User: Which surface of this HIRAN domain-containing protein from Gammaproteobacteria does the nanobody cover?

Target: MGSPTDNYWWTHRMSLFECYSHSLHRPGARTMKQSQMLAALFRFPARHLARKIHSRTTTIPSRKKVILQESPLAGFQYHRGPAIWPFLQVGETLHLKRETSNPHDRFAIAVWFKNEHLGYIPKRENRTLARLLDQGERLEATIIRLLDDDNPWRRIRFQVTWVGERTSEWVS

Starting nanobody: QVQLQESGGGLVQAGGSLRLSCAASGSISSSDLMGWYRQAPGKQREFVAISRGKYRLYAGSVKGRFTISRDNAKNTVYLQMNSLEPEDTAVYYCNVNINLVDYWGQGTQVTVSA

Modelled complex:
Amino acid sequence: MGSPTDNYWWTHRMSLFECYSHSLHRPGARTMKQSQMLAALFRFPARHLARKIHSRTTTIPSRKKVILQESPLAGFQYHRGPAIWPFLQVGETLHLKRETSNPHDRFAIAVWFKNEHLGYIPKRENRTLARLLDQGERLEATIIRLLDDDNPWRRIRFQVTWVGERTSEWVS
Amino acid sequence: QVQLQESGGGLVQAGGSLRLSCAASGSISSSDLMGWYRQAPGKQREFVAISRGKYRLYAGSVKGRFTISRDNAKNTVYLQMNSLEPEDTAVYYCNVNINLVDYWGQGTQVTVSA
């Protein structure tokens, strides 16, 4: 399964787990620098898998995905979270929308389920993600935990991943 | 495997009504998501309405005009569309989501003439 080509991200820079751990632990003096994140994302050299010459092989473009952070949802109780709760599932994809004109946070990123506003990426951990979005990068949010808890900060936990450009690599 | 069979699409005048039906074959729990999406020419597929158990959720553009209902004994979901507008013209797709796997119908055309 894992060829040497799968590991450029892991062998050249910070591992996906290290990126994730940095976001989760919120090291007091540092956030992951934008340049370090971009270098990690773009140092994954495309090592092409051997292409099959078979005319019957279906070509499936692949996308590189990098886990950036895990976050709780901020503001669950102030938006549509309670109304949407019965429809949420672990594994569901959430939409991230940049709010550059937000008067309370210049780095605000709204989190949406379909056409419904759930809340925000927490203010203290949204800066790098906001800059990636402003540069046109694709980010996905995926629900990893749902708790029916009185504390709104514990209700929804999601993972943010960078979705790389489609490559010419083949999967057979 | 779940197969979805849609019916009820067609041509209707603005202000009119239409009822879509989608029957599902196979095992579907009342707790599985069932609903409707639509795709107008040149646009991305968009959520219209979904249901899970007794809960129902609508896109803002159709709230108050469209009603989703569900007959769990028949594994069928309905979309009652009232006060139709030309902007509702689209292919309407039935969807069932089971354990995060989406199953789609073939789509049924709804055309609303002025």

Expert: It covers the target's helical Pro86 and Phe87, the following stretch through Gln89, Gly91 and Glu92, and a loop bearing Lys114 and Asn115. The nanobody's CDR loops meet the first two parts, and its framework meets the third. Numbering is sequential along each chain and follows no antibody scheme. Every structure and outcome here is computed, and none is measured.

User: What happens to binding if we go with Arg52Tyr in the nanobody?

Expert: Predicted binding gets much weaker. Arg52, in CDR2, hydrogen-bonds to the backbone of the target's Pro86 and lies against Phe87 and Gln89. With tyrosine there is no reliable pose, and a rigid ring probably cannot reproduce arginine's reach to that backbone.

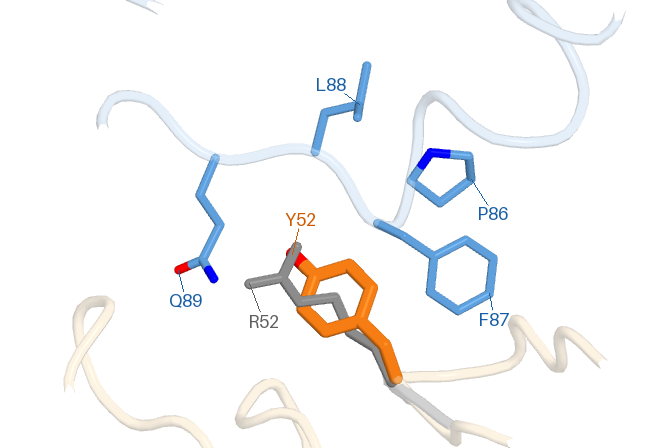
Arg52Tyr laid onto the earlier pose, with the old side chain gray, the new one orange, and the target's Pro86, Phe87, Leu88 and Gln89 blue. The close-ups each come from a single predicted structure, whose polar contacts are dashed; only those that persist from model to model count as bonds in the text.

User: How would you classify binding with Asn97Leu: increased, decreased or unchanged?

Expert: Sharply decreased, in the prediction. Asn97, in CDR3, hydrogen-bonds to the target's Gln89. Leucine is similar in size but has no polar group to offer, which may be why the complex becomes uncertain.

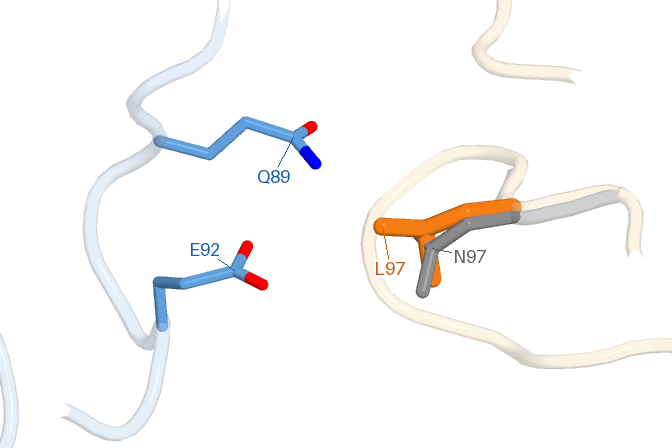
Asn97Leu laid onto the earlier pose, near the target's Gln89 and Glu92.

User: Does Tyr55Ile do anything to binding at all?

Expert: Yes, it is predicted to weaken it greatly. Tyr55, in CDR2, rests on the target's Pro86 and Phe87, while the isoleucine design has no dependable placement. Isoleucine branches right beside the backbone and might suit this loop poorly.

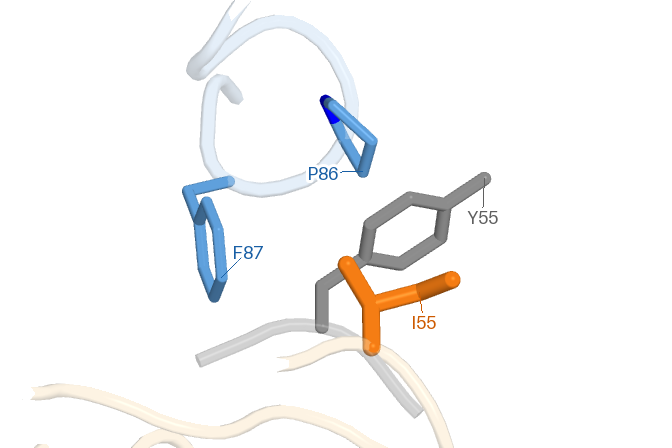
Tyr55Ile beside the target's Pro86 and Phe87.

User: Is complex formation favoured or disfavoured by Leu100His?

Expert: Disfavoured, according to the model. Leu100, in CDR3, lies across the target's Gln89, Gly91 and Glu92. Histidine leaves the pose in doubt, perhaps because a flat, polar ring fits that surface less well.

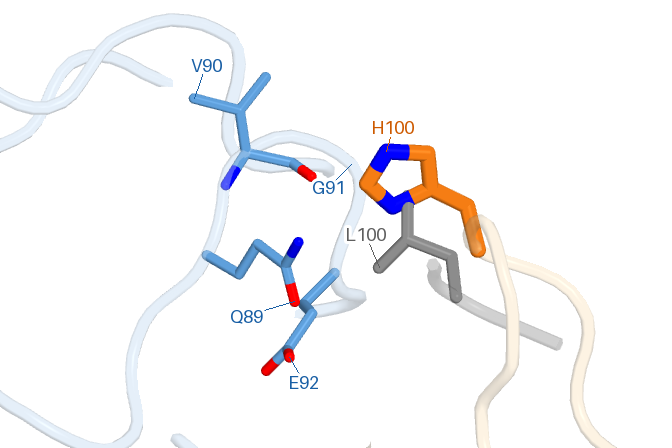
Leu100His beside the target's Gln89, Val90, Gly91 and Glu92.

User: What happens if we go with Leu57Pro?

Expert: Binding is expected to get weaker. Leu57, in CDR2, makes a hydrophobic contact with the target's Phe87, and no convincing complex emerges with proline. It is shorter and constrains the backbone, and either could disturb that contact.

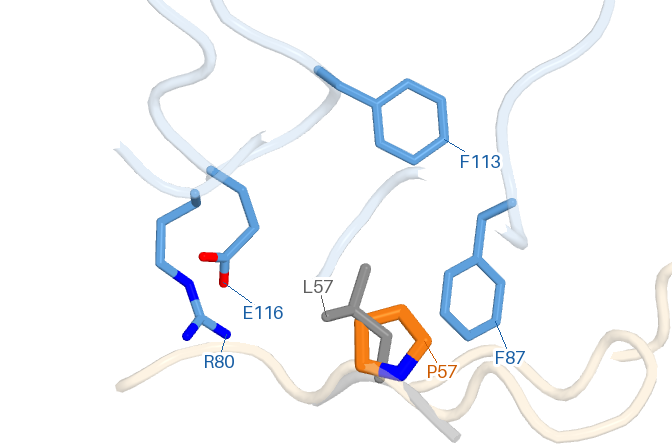
Leu57Pro laid onto the earlier pose, near the target's Arg80, Phe87, Phe113 and Glu116.

User: How would you classify Leu100Phe?

Expert: Predicted binding is decreased. Leucine's fit against the target's Gln89, Gly91 and Glu92 gives way to an uncertain pose. Phenylalanine is nonpolar too, so hydrophobicity alone seems insufficient here.

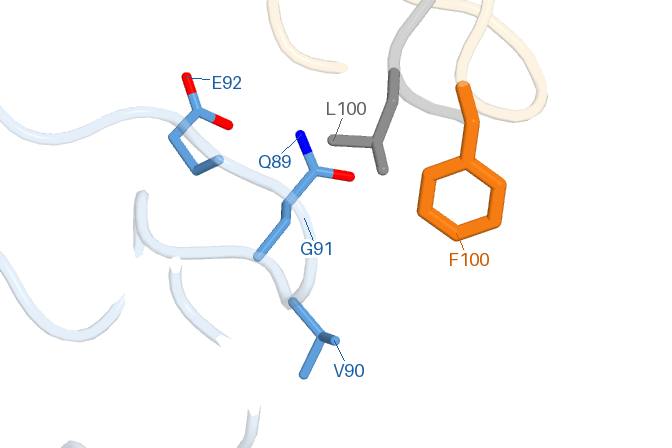
Leu100Phe laid onto the earlier pose, near the target's Gln89, Val90, Gly91 and Glu92.

User: Does Arg52Trp do anything to binding?

Expert: Yes, it weakens predicted binding severely, and the model cannot settle on a pose. Tryptophan has a hydrogen-bond donor, but holds it in a bulky ring that probably cannot reach the target's Pro86 backbone as arginine does.

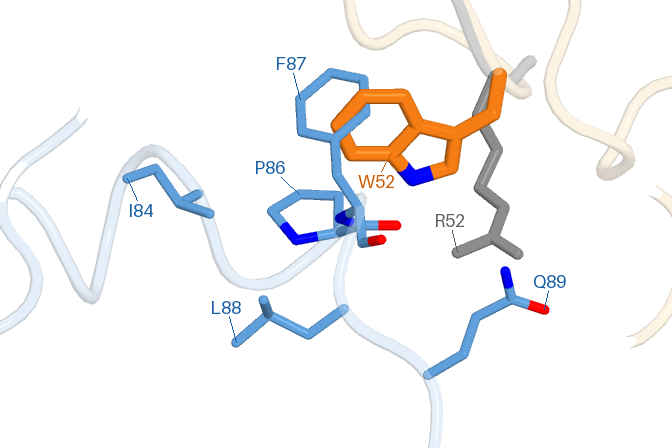
Arg52Trp laid onto the earlier pose, near the target's Ile84, Pro86, Phe87 and Gln89.

User: Is the complex favoured or disfavoured by Leu57Asn?

Expert: Strongly disfavoured in the prediction, with no trustworthy pose. Asparagine puts a polar amide where leucine meets the target's Phe87. Together with proline, this suggests the position needs a nonpolar side chain with leucine's reach. The starting nanobody remains the best design so far.

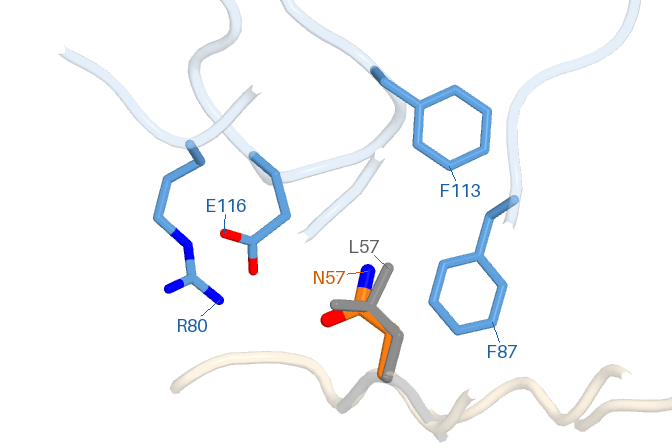
Leu57Asn laid onto the earlier pose, near the target's Arg80, Phe87, Phe113 and Glu116.

User: What happens to binding with Ser51Phe?

Expert: It is predicted to improve, making this the best design so far, and Phe51 is carried forward. Serine and phenylalanine both only graze the target's Phe87, so the contacts don't explain the gain. The larger side chain might steady CDR2 from within.

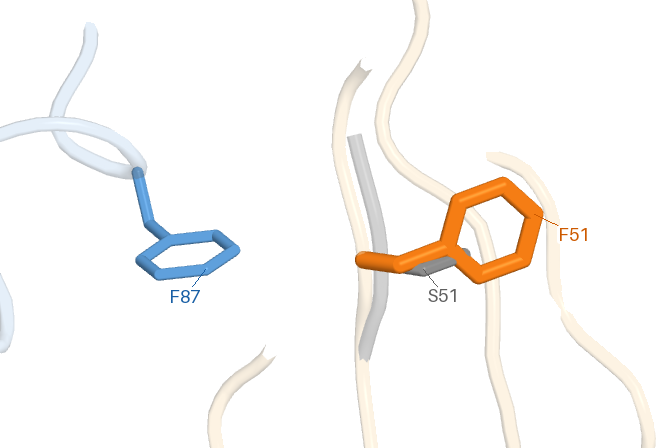
Ser51Phe near the target's Phe87, with the old binder laid onto the new pose.

User: With Phe51 in place, how would you classify Ser31Arg?

Expert: Essentially unchanged, in the model. Neither serine nor arginine at this CDR1 position keeps a steady contact with the target, so the added charge apparently finds no partner. Ser31 stays.

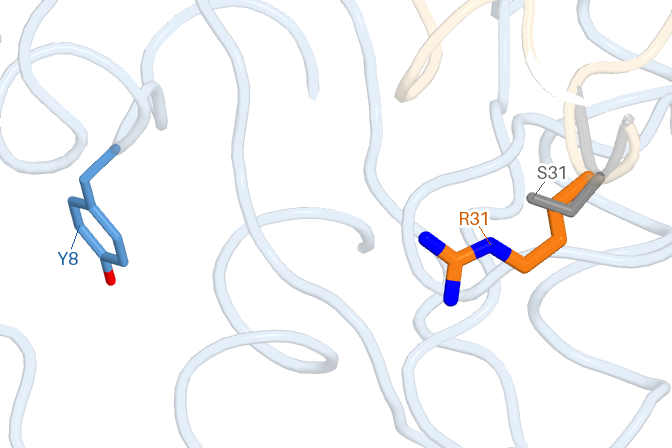
Ser31Arg with the target's Tyr8.

User: Does Arg52Lys do anything to binding?

Expert: Yes, it is predicted to weaken it greatly, leaving no reliable pose. Lysine keeps the positive charge, so charge alone seems not to be enough. Arginine's longer reach and flat guanidinium group probably let it bond to the target's Pro86 backbone while lying against Phe87.

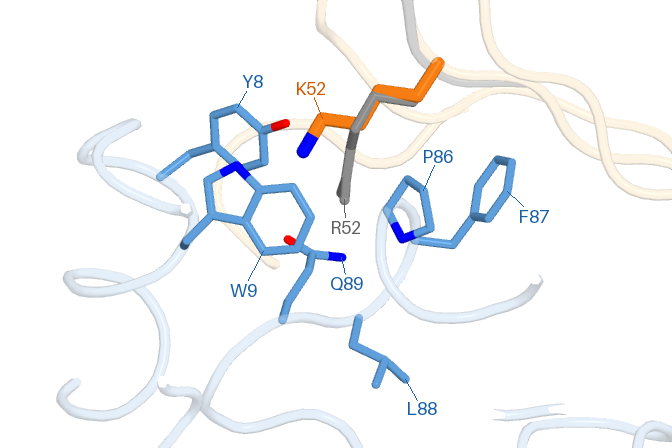
Arg52Lys laid onto the earlier pose, near the target's Pro86, Phe87, Leu88 and Gln89.

User: Is the complex favoured or disfavoured by Arg52Tyr now that Phe51 is next door?

Expert: Heavily disfavoured again, by prediction. Arginine's bond to the target's Pro86 is given up and the placement becomes uncertain, so Phe51 does not make up for the loss.

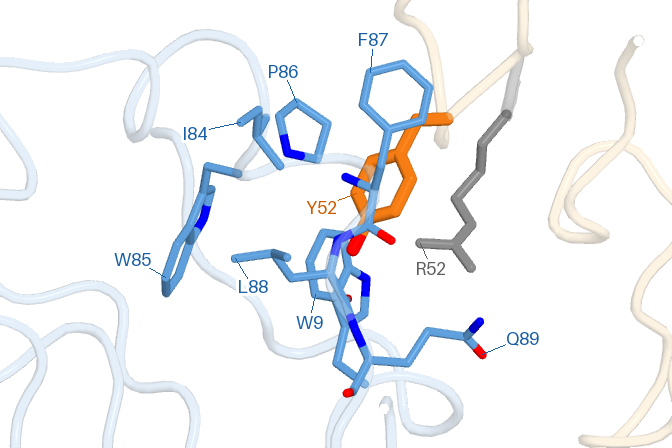
Arg52Tyr laid onto the earlier pose, near the target's Trp85, Pro86, Phe87 and Gln89.

User: What happens if we go with Leu100Tyr?

Expert: Computed binding gets much weaker, with no credible pose. Tyrosine, like histidine and phenylalanine, is a ring, and rings seem unable to match leucine's fit over the target's Gln89, Gly91 and Glu92.

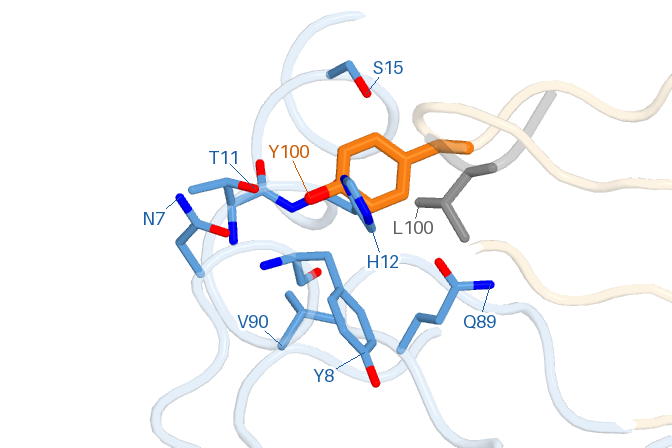
Leu100Tyr laid onto the earlier pose, near the target's Tyr8, His12, Gln89 and Val90.

User: How would you classify Tyr55Ala?

Expert: Predicted binding is about unchanged, and Tyr55 stays. Alanine still touches the target's Pro86 and Phe87, so the ring appears dispensable. Isoleucine's difficulty may come from its branching, although that design also lacks Phe51.

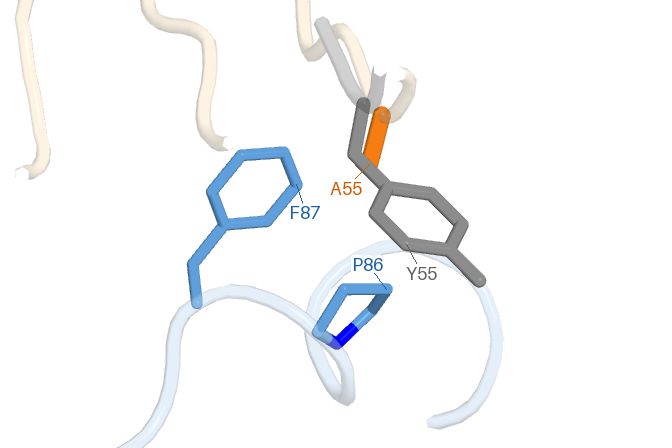
Tyr55Ala beside the target's Pro86 and Phe87.

User: Does Leu100Ala do anything to binding?

Expert: Yes, it weakens it considerably in the prediction. Alanine only brushes the target's Gly91 and Thr93, and the nanobody shifts. Its Arg52 trades the backbone bond to Pro86 for one to Phe87 and gains a salt bridge with Glu92, while its Leu57 reaches Ile84. However, its Asn97 loses the bond to the target's Gln89, and its Phe47 leaves Lys114. The new contacts apparently don't compensate, and leucine's size and shape seem to hold the pose in place.

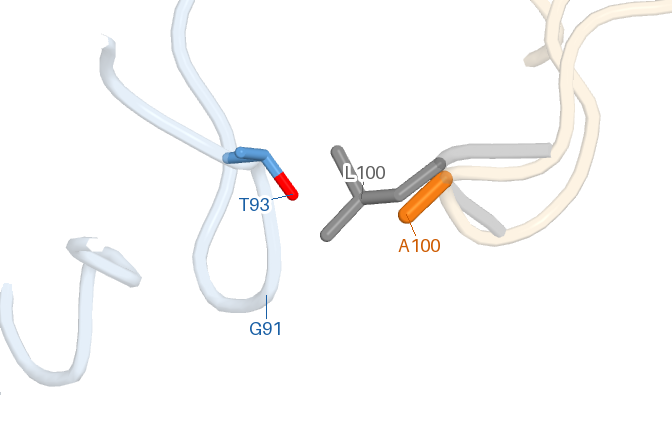
Leu100Ala near the target's Gly91 and Thr93, with the old binder laid onto the new pose.

User: Is complex formation favoured or disfavoured by Leu33Ile?

Expert: Favoured, in the model, so Ile33 joins Phe51 in the best design so far. Both isomers at this CDR1 position sit against the target's Phe87. Isoleucine may fit the ring more snugly, though the contacts don't show a difference.

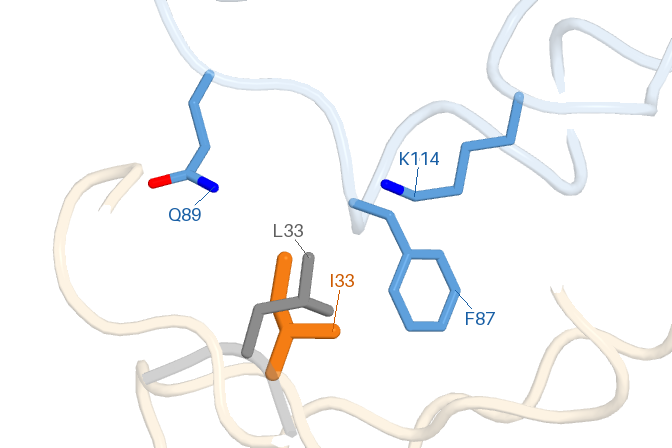
Leu33Ile near the target's Phe87, Gln89 and Lys114.

User: What happens to binding if we go with Tyr58Asp?

Expert: It is predicted to improve, and Asp58 is kept in the best design so far. Tyr58, in CDR2, has only glancing contact with the target's Arg80 and Glu116. With aspartate the pose shifts, and the residue's backbone hydrogen-bonds to Arg80. No salt bridge appears, so the gain may come from removing bulk and letting the nanobody resettle.

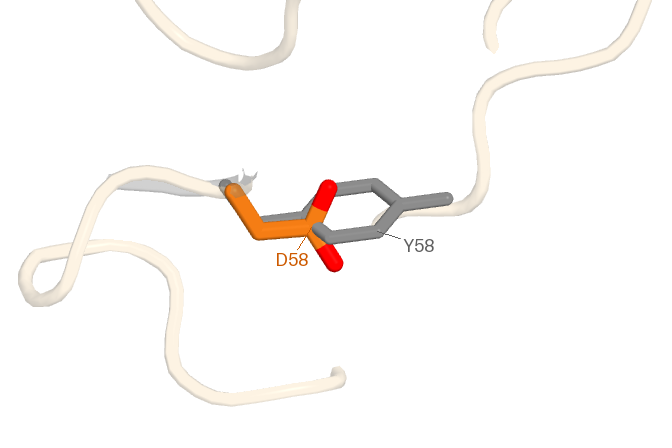
Tyr58Asp with the old binder laid onto the new pose and no target residue near enough to be drawn.

User: How would you classify Tyr55His?

Expert: Roughly unchanged, by prediction, so it is not carried forward. The pose shifts, but histidine rests on the target's Pro86 and Phe87 as tyrosine does. Like alanine, it suggests some latitude here.

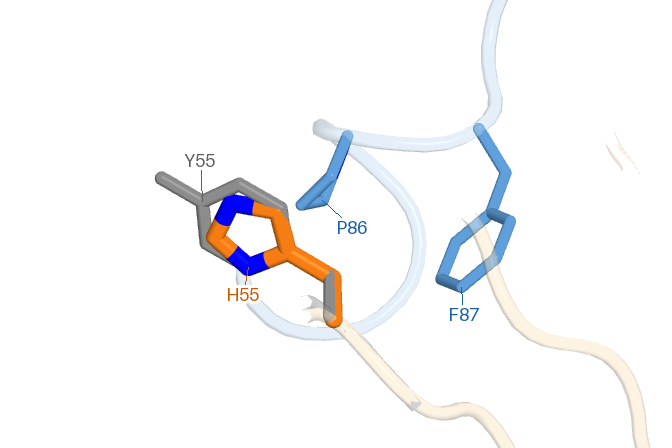
Tyr55His beside the target's Pro86 and Phe87.

User: Which design is best overall?

Expert: Leu33Ile+Ser51Phe+Tyr58Asp, which is predicted to bind far better than the starting nanobody and has a confidently modelled interface.

Its sequence: QVQLQESGGGLVQAGGSLRLSCAASGSISSSDIMGWYRQAPGKQREFVAIFRGKYRLDAGSVKGRFTISRDNAKNTVYLQMNSLEPEDTAVYYCNVNINLVDYWGQGTQVTVSA

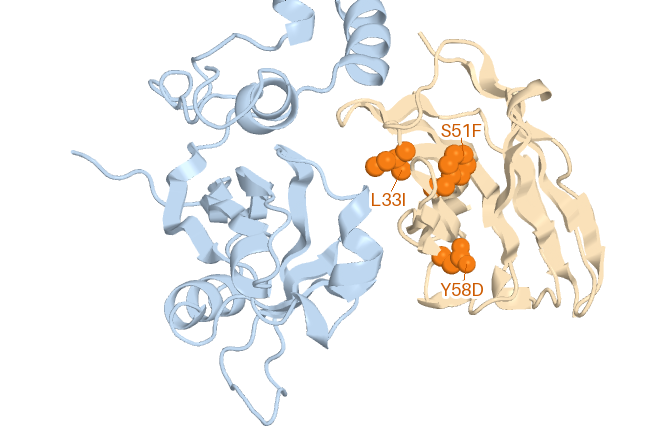
The whole final complex, with the target pale blue, the nanobody pale orange, and side chains that differ from the start as orange spheres.

User: What does this target want from a binder?

Expert: The predictions favor surrounding the target's Phe87 with nonpolar side chains. The nanobody's Ile33, Ile50 and Leu57 do this, and in the final design Leu57 also meets the target's Ala83, Ile84 and Phe113. They favor arginine at nanobody position 52 for the bond to the target's Pro86 backbone, asparagine at 97 for the bond to Gln89, and leucine at 100 over Gln89, Gly91 and Glu92.

The framework covers the target's other loop. The nanobody's Tyr37 hydrogen-bonds to Lys114, its Glu46 and Phe47 lie against Asn115, and the backbones of its Phe47 and Gly60 bond to Asn115 and Glu116, respectively. These positions are not varied, so their preferences are unknown. Within CDR2, phenylalanine is favored at 51 and aspartate at 58, although neither side chain makes a clear contact, and position 55 accepts tyrosine, alanine or histidine.

The changes to avoid, on these predictions, are lysine or the large aromatics at 52, isoleucine at 55, proline or asparagine at 57, leucine at 97, and either rings or alanine at 100.